Mutating a nanobody against a carrier domain

The target was a carrier domain-containing protein from Rhodospirillales. The binding site was a mostly helical patch with adjoining loops, and the binder was a nanobody of 122 residues.

Target sequence: MSVPPAPRDLIATALECDPDSLSDESGLGSHPQWDSMGHMAVMLALEAHYGVAISDATIRAYASFPSIRELYASLAPPGPVADGG

Starting nanobody: QVQLQESGGGLVQPGGSLRLSCSASGSISDLDSLGWYRQALGKQRELVANIKSGRPIKYIDSVKGRFTISRDNAKNMVYLQMNSLKPEDTAVYFCNANKDGPGGGSLMGFYWGQGTQVTVSS

The two are predicted to dock like this:
Amino acid sequence: MSVPPAPRDLIATALECDPDSLSDESGLGSHPQWDSMGHMAVMLALEAHYGVAISDATIRAYASFPSIRELYASLAPPGPVADGG
Amino acid sequence: QVQLQESGGGLVQPGGSLRLSCSASGSISDLDSLGWYRQALGKQRELVANIKSGRPIKYIDSVKGRFTISRDNAKNMVYLQMNSLKPEDTAVYFCNANKDGPGGGSLMGFYWGQGTQVTVSS
Repeated sequence: MSVPPAPRDLIATALECDPDSLSDESGLGSHPQWDSMGHMAVMLALEAHYGVAISDATIRAYASFPSIRELYASLAPPGPVADGG
Repeated sequence: QVQLQESGGGLVQPGGSLRLSCSASGSISDLDSLGWYRQALGKQRELVANIKSGRPIKYIDSVKGRFTISRDNAKNMVYLQMNSLKPEDTAVYFCNANKDGPGGGSLMGFYWGQGTQVTVSS
């Protein structure tokens, strides 16, 4: 029911990192906390909030901060609970 | 390709103990992280415990002091010792192992077992 976290906050919570440590260069393998375990936590959070299926394709598609921001943009306006639509 | 198989689940009374085992089909020293997740009926799968080389072992707060993750590289086994079990620990427990790949390349691997049911009930 609550508003889903912004992309920066979703990733930072999942990675247990300072949100300010995330930049456009941040992604799997390029941020100290964003290893495969961290990325699985990010993917589980995306699944929980937006129903993103966890698959080899989605894991690779959403492996960076910019790619997750693009996912968020593609989910508006249907958001986590599309208002009656 | 790594195949994971959990065992050791079952029905236990509150306050009881169980030890879960996860058998890997290959060397776990080739894997970058090893862990246990759980999923209660109607809930999101959540991390329980994780081992990553060069990092402290991680537990979620609700299991700290009660659960212990360990590994045996020679046997390619990961274990979860669960003590002082509570009804809220009832869930399917999944073994997970991951292989990092540079920059998200084709060498990345994310592997899951089929899960083993733990039920804590009188």

All structures and binding outcomes here were estimated by computation, and none was measured. Numbering runs sequentially along each chain, without an antibody numbering scheme.

At the start, the nanobody's CDR3 loop lay against target Leu28, Ser36, Met40, Ile59 and Arg60. CDR2 touched target Met37 and formed salt bridges to Asp35 and Glu16, while the framework met Met40, Leu44 and Ala48. Every mutation was in the nanobody, and each mutant was compared with the parent sequence, meaning the best design up to that point.

Together, Arg55Leu, Gly105Thr and Phe110Leu decreased the predicted affinity. In the parent, CDR2 Arg55 had paired with target Asp35. In CDR3, the Gly105 backbone had hydrogen-bonded to target Arg60, and Phe110 had rested on Ser36, Met40 and Ile59. The mutant had no reliable pose, so the lost charge, stiffer loop and missing ring could not be weighed separately.

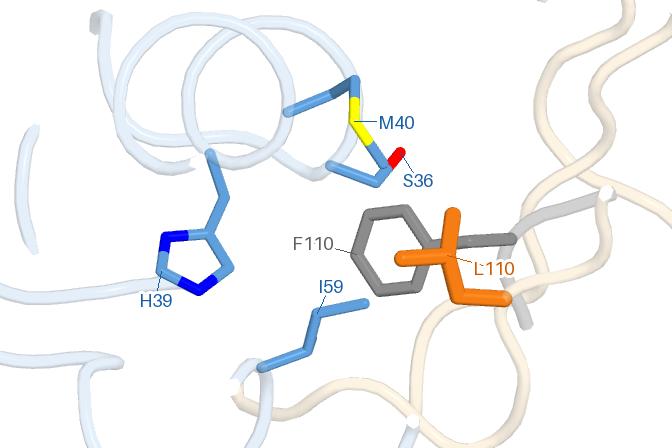
Phe110Leu beside target Ser36, His39, Met40 and Ile59, with the old side chain gray, the new one orange and target residues blue, as in all the close-ups. These views use one predicted model apiece and draw its polar contacts as dashes; the discussion ignores those that don't recur across predictions.

According to the prediction, Asn50His bound no differently from the parent sequence. Both side chains at this CDR2 position lay against target Met37, whose flexible side chain could apparently accommodate either an amide or a ring.

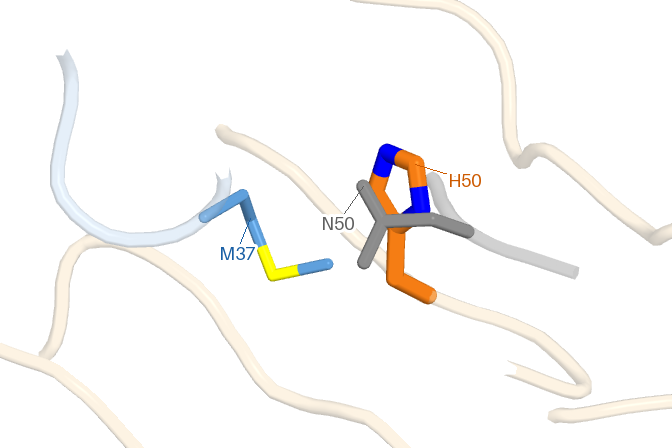
Asn50His beside target Met37.

The predicted affinity with Gly54Ser and Leu107Ile roughly equalled the parent's. Neither position had made a steady contact. Now Ser54 in CDR2 grazed target Asp35, and Ile107 in CDR3 met target Leu28 and Ser36. Nanobody Arg55 and Phe110 picked up target Met37 and Ile54, respectively, but Met108 left Leu28 and Phe110 left Ser36. Gains and losses seemed to cancel.

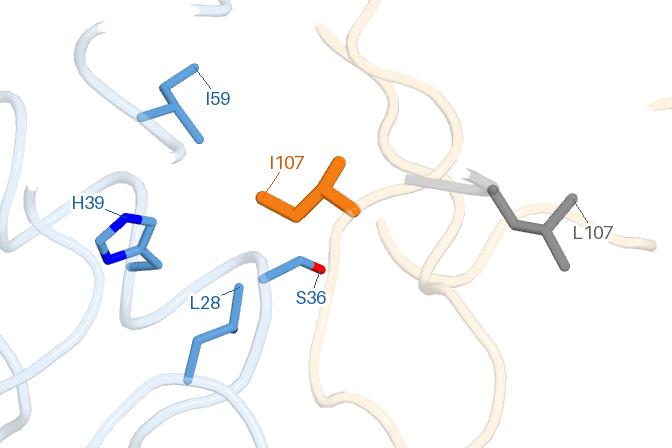
Leu107Ile near target Leu28, Ser36, His39 and Ile59, with the old binder laid onto the new pose.

The mutant with Arg55Lys and Asn98Glu behaved as a compromised binder in the prediction. Lysine kept the charge that had paired with target Asp35, while glutamate added a negative charge where CDR3 Asn98 had touched target Ser36. With no dependable pose, the cause remained unclear.

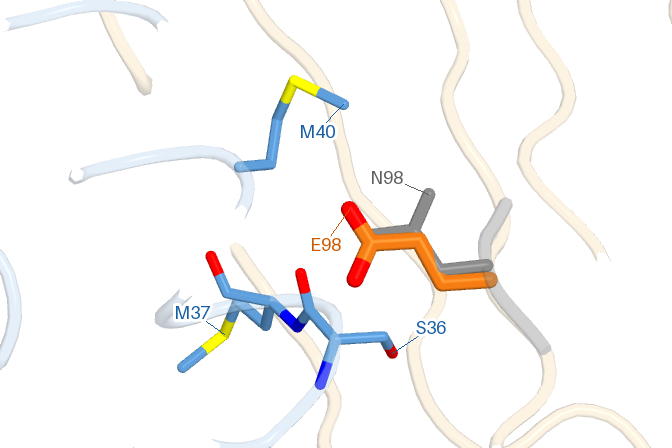
Asn98Glu near target Ser36, Met37 and Met40, with the mutant laid onto the earlier design's pose.

For Ser106Gly, Met108Pro and Phe110Tyr, all in CDR3, the predicted outcome was a gain of affinity. Tyr110 kept phenylalanine's contacts with target Ser36, Met40 and Ile59 and added a hydrogen bond to the Ser36 backbone. Pro108 kept target Leu28 and gained Ser36, giving up methionine's packing and backbone hydrogen bond with Arg60. Position 106 went from brushing target Arg60 to brushing Leu28, and nanobody Leu107 settled onto Ile59 and Arg60. The new bond and a proline-stiffened loop may both have helped, though neither was isolated. This mutant became the parent sequence.

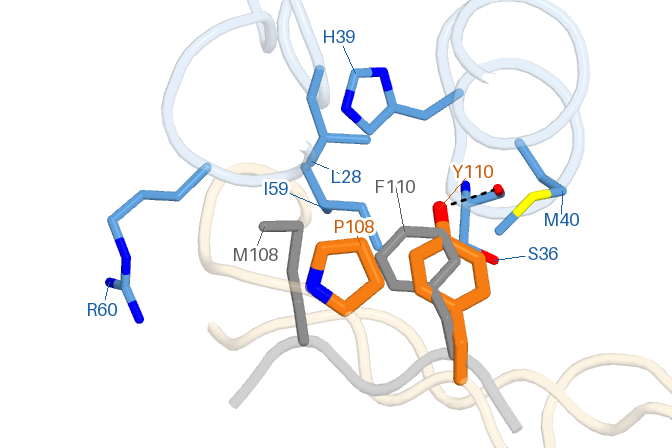
Phe110Tyr and Met108Pro among target Leu28, Ser36, His39, Met40, Ile59 and Arg60.

Following Gly109Leu, predicted affinity increased, and the mutation was carried forward. Neither residue at this CDR3 position touched the target steadily, so contacts did not explain the gain. Replacing a flexible glycine might have steadied the loop between Pro108 and Tyr110.

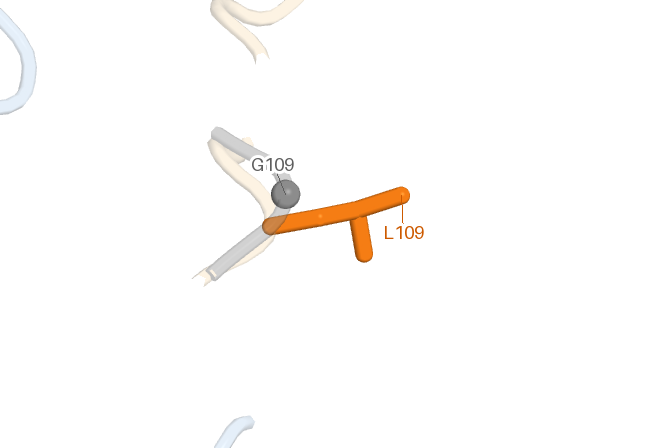
Gly109Leu, with no target residue close enough to be drawn.

Combining Arg55Gly and Asn98Glu did not appreciably alter the predicted affinity. Gly55 gave up the salt bridge to target Asp35, while Glu98 kept asparagine's contact with Ser36 and added a hydrogen bond to it. Nanobody Asp100 lost its own bond to Ser36, and Lys58 lost its salt bridge to Glu16. Framework Gln44 and Leu47 gained target Leu44 and Met37, respectively. Glutamate may simply have taken over Asp100's role, and the parent stayed unchanged.

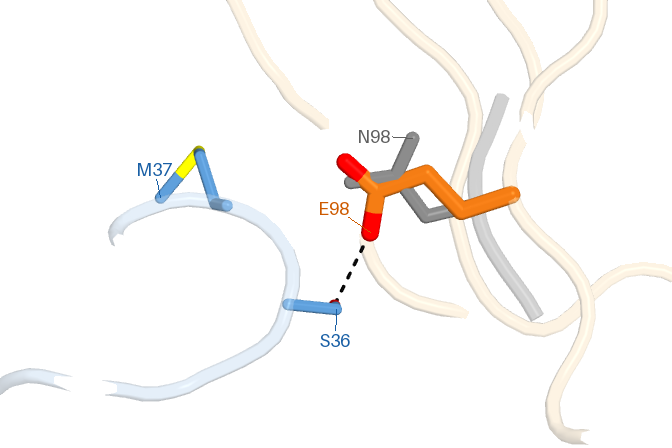
Asn98Glu beside target Ser36 and Met37.

Asp100His was predicted to bind worse than the parent sequence. Asp100 in CDR3 had hydrogen-bonded to target Ser36, whereas histidine made no steady contact. As the only mutation, it gave good evidence that the small carboxylate was a useful partner for that serine.

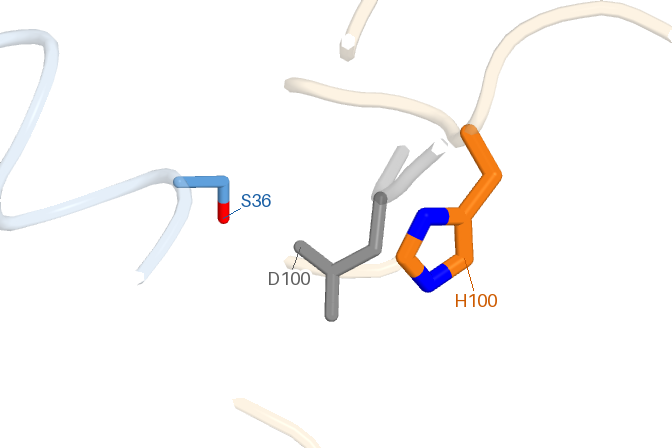
Asp100His near target Ser36.

The affinity computed for Asn98Gln with Tyr110Phe trailed far behind the parent's, and no convincing pose emerged. Glutamine lengthened a side chain that had touched target Ser36. Phenylalanine kept the ring that had covered Ser36, Met40 and Ile59 but lacked the hydroxyl, the likely donor to the Ser36 backbone. Either could have contributed.

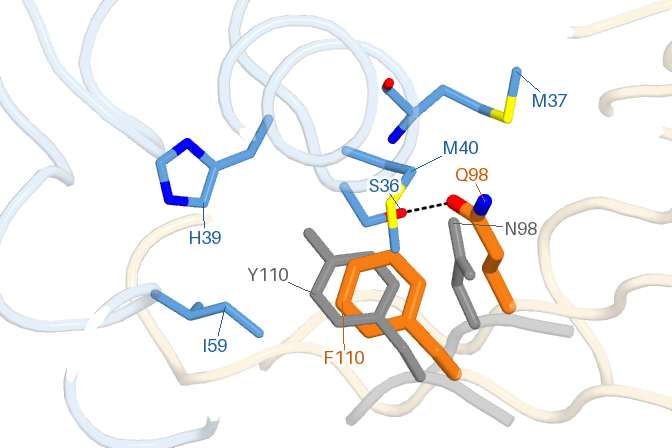
Tyr110Phe and Asn98Gln near target Ser36, Met37, His39, Met40 and Ile59.

The mutant carrying Arg55Leu, Asp100Ala and Tyr110Asn was modelled as a severely compromised binder. It lacked the charge that had paired with target Asp35, the carboxylate that had bonded to Ser36 and the ring that had covered Met40 and Ile59. It could not be placed with confidence, perhaps because so much was removed at once.

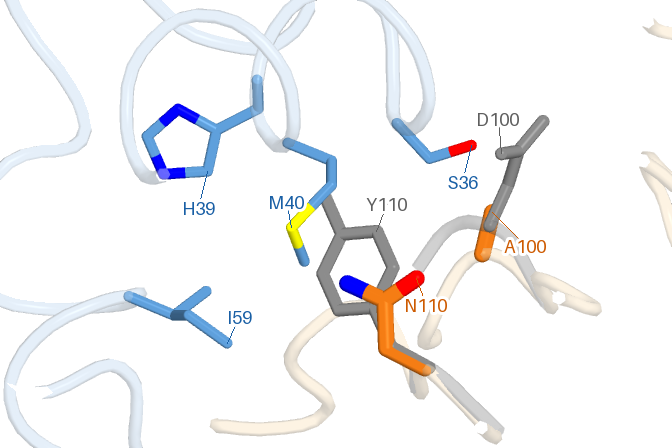
Tyr110Asn and Asp100Ala near target Ser36, His39, Met40 and Ile59, with the mutant laid onto the earlier design's pose.

For Gly104Ser with Tyr110Phe, the prediction was a large loss of affinity, with no trustworthy pose. Gly104 in CDR3 had only skimmed target Leu28 and Gly29, while Tyr110 had hydrogen-bonded to Ser36. Suspicion therefore fell on the missing hydroxyl, although serine could also have disturbed the loop.

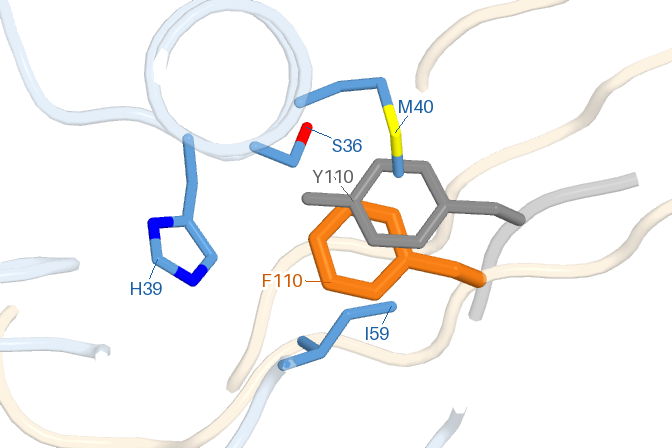
Tyr110Phe near target Ser36, His39, Met40 and Ile59.

With Arg55His, Gly104Asn and Leu107Ile, predicted affinity was approximately maintained. His55 lost the bridge to target Asp35, Asn104 lost glycine's faint contacts, and Ile107 kept Arg60 but left Ile59. Framework Gln44 and Leu47 again gained target Leu44 and Met37, possibly compensating. Position 104 evidently did not require glycine here, which added to the suspicion about Tyr110Phe.

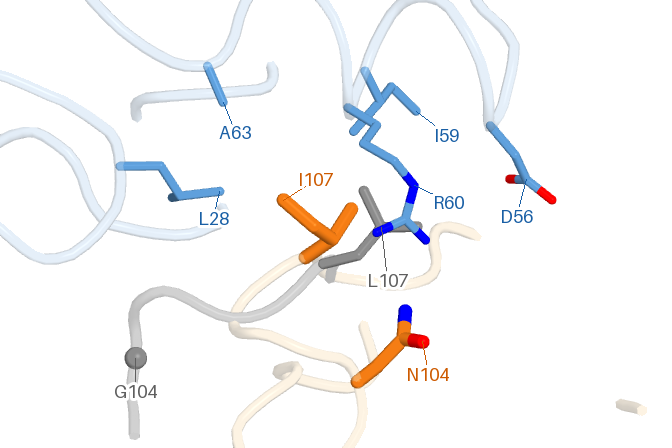
Leu107Ile and Gly104Asn near target Leu28, Asp56, Ile59, Arg60 and Ala63.

In CDR1, Leu31Phe left the predicted affinity essentially unaltered. Neither side chain made steady contact with the target, so the larger hydrophobic surface presumably had nothing to bind.

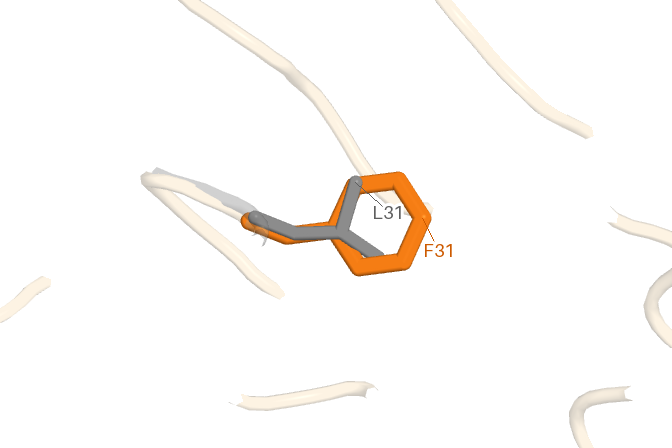
Leu31Phe, with no target residue close enough to be drawn.

By the prediction, Pro108Asn bound far worse than the parent sequence. Proline had sat against target Leu28 and Ser36, and this mutation alone left no credible pose. Asparagine is more polar and frees the backbone. Since methionine had also packed on Leu28, nonpolar contact probably mattered here, perhaps along with rigidity.

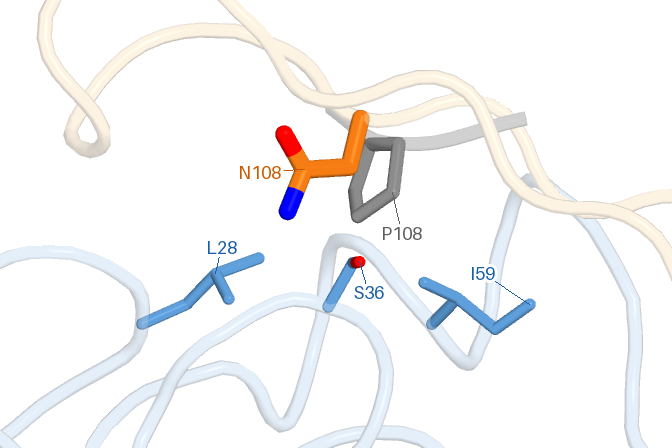
Pro108Asn near target Leu28, Ser36 and Ile59.

The expected affinity with Arg55Leu and Tyr110Ser fell far short of the parent's, and the pose was uncertain. Leucine could not pair with target Asp35, but earlier mutants had tolerated losing that bridge. The likelier cause was serine, which has a hydroxyl but is too short to cover target Met40 and Ile59 as tyrosine had.

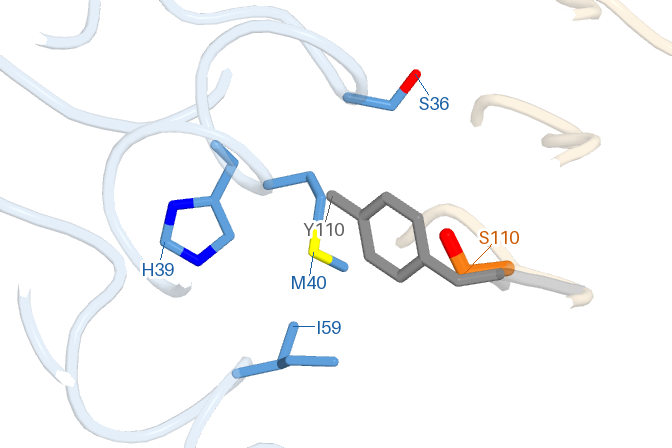
Tyr110Ser near target Ser36, His39, Met40 and Ile59, with the mutant laid onto the earlier design's pose.

Tyr110His behaved in the model as a binder about equivalent to the parent, which was retained. Histidine still lay on target Ser36 and Met40 but lost Ile59 and the backbone hydrogen bond. Nanobody Ser33, Leu47 and Lys52 gained contact with target Met37, while Arg55 lost its bridge to Asp35. Tyrosine's bond was thus not indispensable, perhaps because a polar ring remained and packing on Met37 made up the difference.

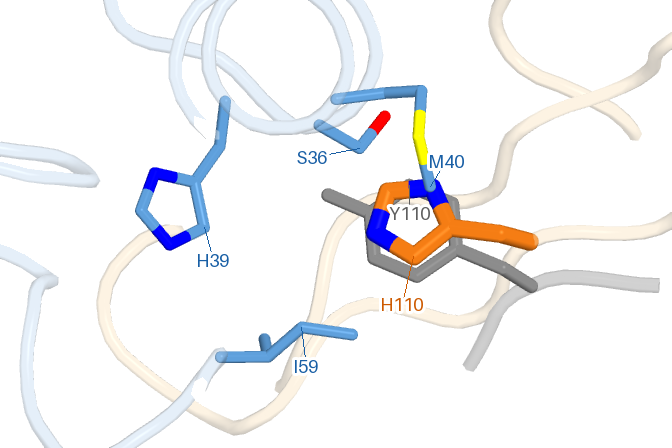
Tyr110His beside target Ser36, His39, Met40 and Ile59.

For Gly105Asn with Tyr110Phe, the computed outcome was a large loss of affinity, without a reliable pose. Gly105 had only brushed target Leu28 and Gly29, whereas phenylalanine again removed the means to bond to Ser36. Tyr110Phe had now accompanied large predicted losses with three different partners. It was the probable cause in this reshaped loop, though it was never tried alone.

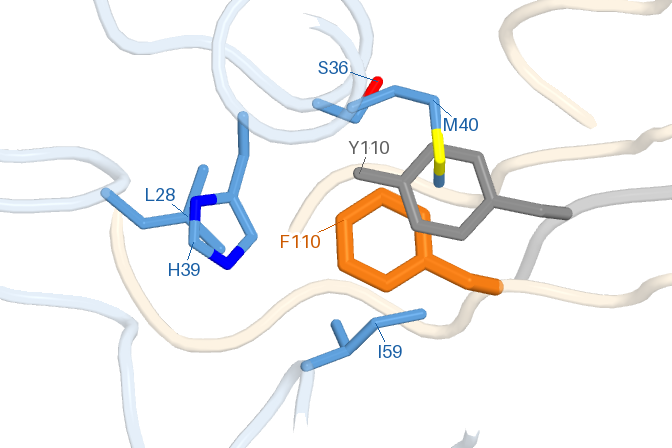
Tyr110Phe near target Leu28, Ser36, His39, Met40 and Ile59.

After Arg55Gly and Leu107Ile, predicted affinity rose, and both entered the parent sequence. Gly55 gave up the bridge to target Asp35, and Ile107 kept Arg60 while losing Ile59. These lost contacts did not explain the gain. Each mutation had appeared before in mutants with little predicted change, so neither could be credited alone.

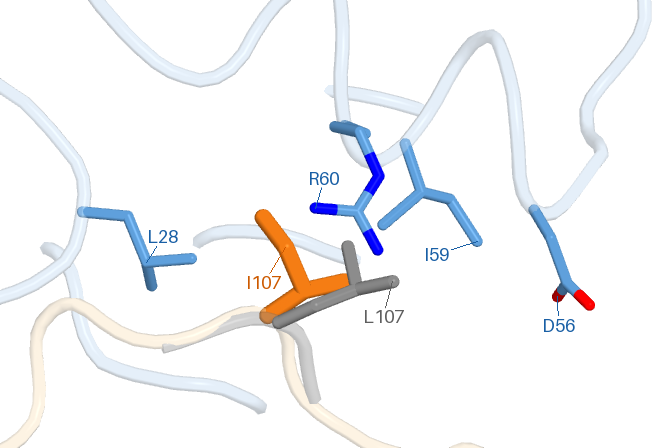
Leu107Ile near target Leu28, Asp56, Ile59 and Arg60.

Pro56Ser and Asn98Ile together increased the predicted affinity and were kept. Position 56 in CDR2 had no steady contact before or after. Ile98 retained asparagine's contact with target Ser36 and added Met37, while framework Arg45 and Leu47 gained target Leu44 and Met37, respectively. A nonpolar side chain against methionine was a plausible benefit, though Ser56 may have helped indirectly.

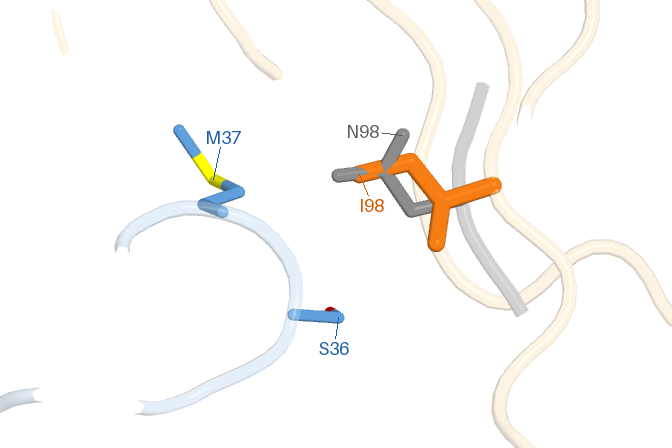
Asn98Ile beside target Ser36 and Met37.

That mutant was the best design overall, carrying Arg55Gly, Pro56Ser, Asn98Ile, Ser106Gly, Leu107Ile, Met108Pro, Gly109Leu and Phe110Tyr. It was predicted to bind far better than the starting nanobody, with moderate confidence in its modelled interface.

Final nanobody: QVQLQESGGGLVQPGGSLRLSCSASGSISDLDSLGWYRQALGKQRELVANIKSGGSIKYIDSVKGRFTISRDNAKNMVYLQMNSLKPEDTAVYFCNAIKDGPGGGGIPLYYWGQGTQVTVSS

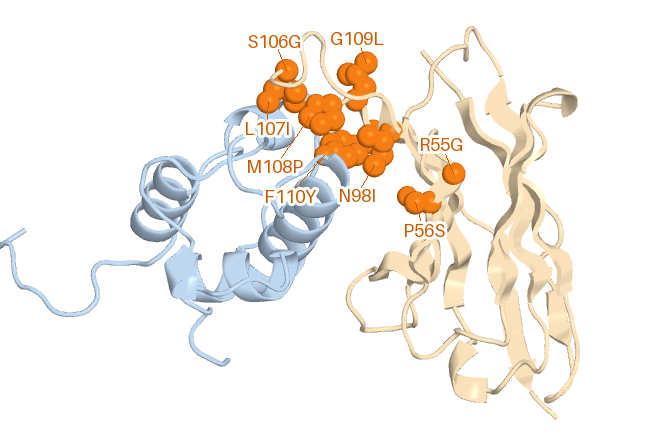
The whole final complex, with the target pale blue, the binder pale orange and side chains that differ from the start as orange spheres.

The predictions favored a binder that offered hydrogen bonds to target Ser36 and covered the hydrophobic surface around it. CDR3 supplied much of this, with a polar aromatic ring at 110 (tyrosine, with histidine about equal), aspartate at 100 and proline at 108 against target Leu28. The best design also had isoleucine at 98 against target Met37, isoleucine at 107 against Arg60, and leucine at 109, which seemed to act indirectly.

Around that core, nanobody Lys52 paired with target Asp35, and Leu47 and Asn50 met Met37. Framework Tyr37, Gln44, Arg45 and Trp112 covered target Met40, Leu44 and Ala48. Of these nanobody positions, only 50 was varied, and it tolerated histidine. The salt bridge from Arg55 was dispensable.

The predictions argued most directly against histidine at 100 and asparagine at 108. On evidence from combined mutations, they also disfavored nonaromatic side chains at 110, and phenylalanine there once the loop had been reshaped.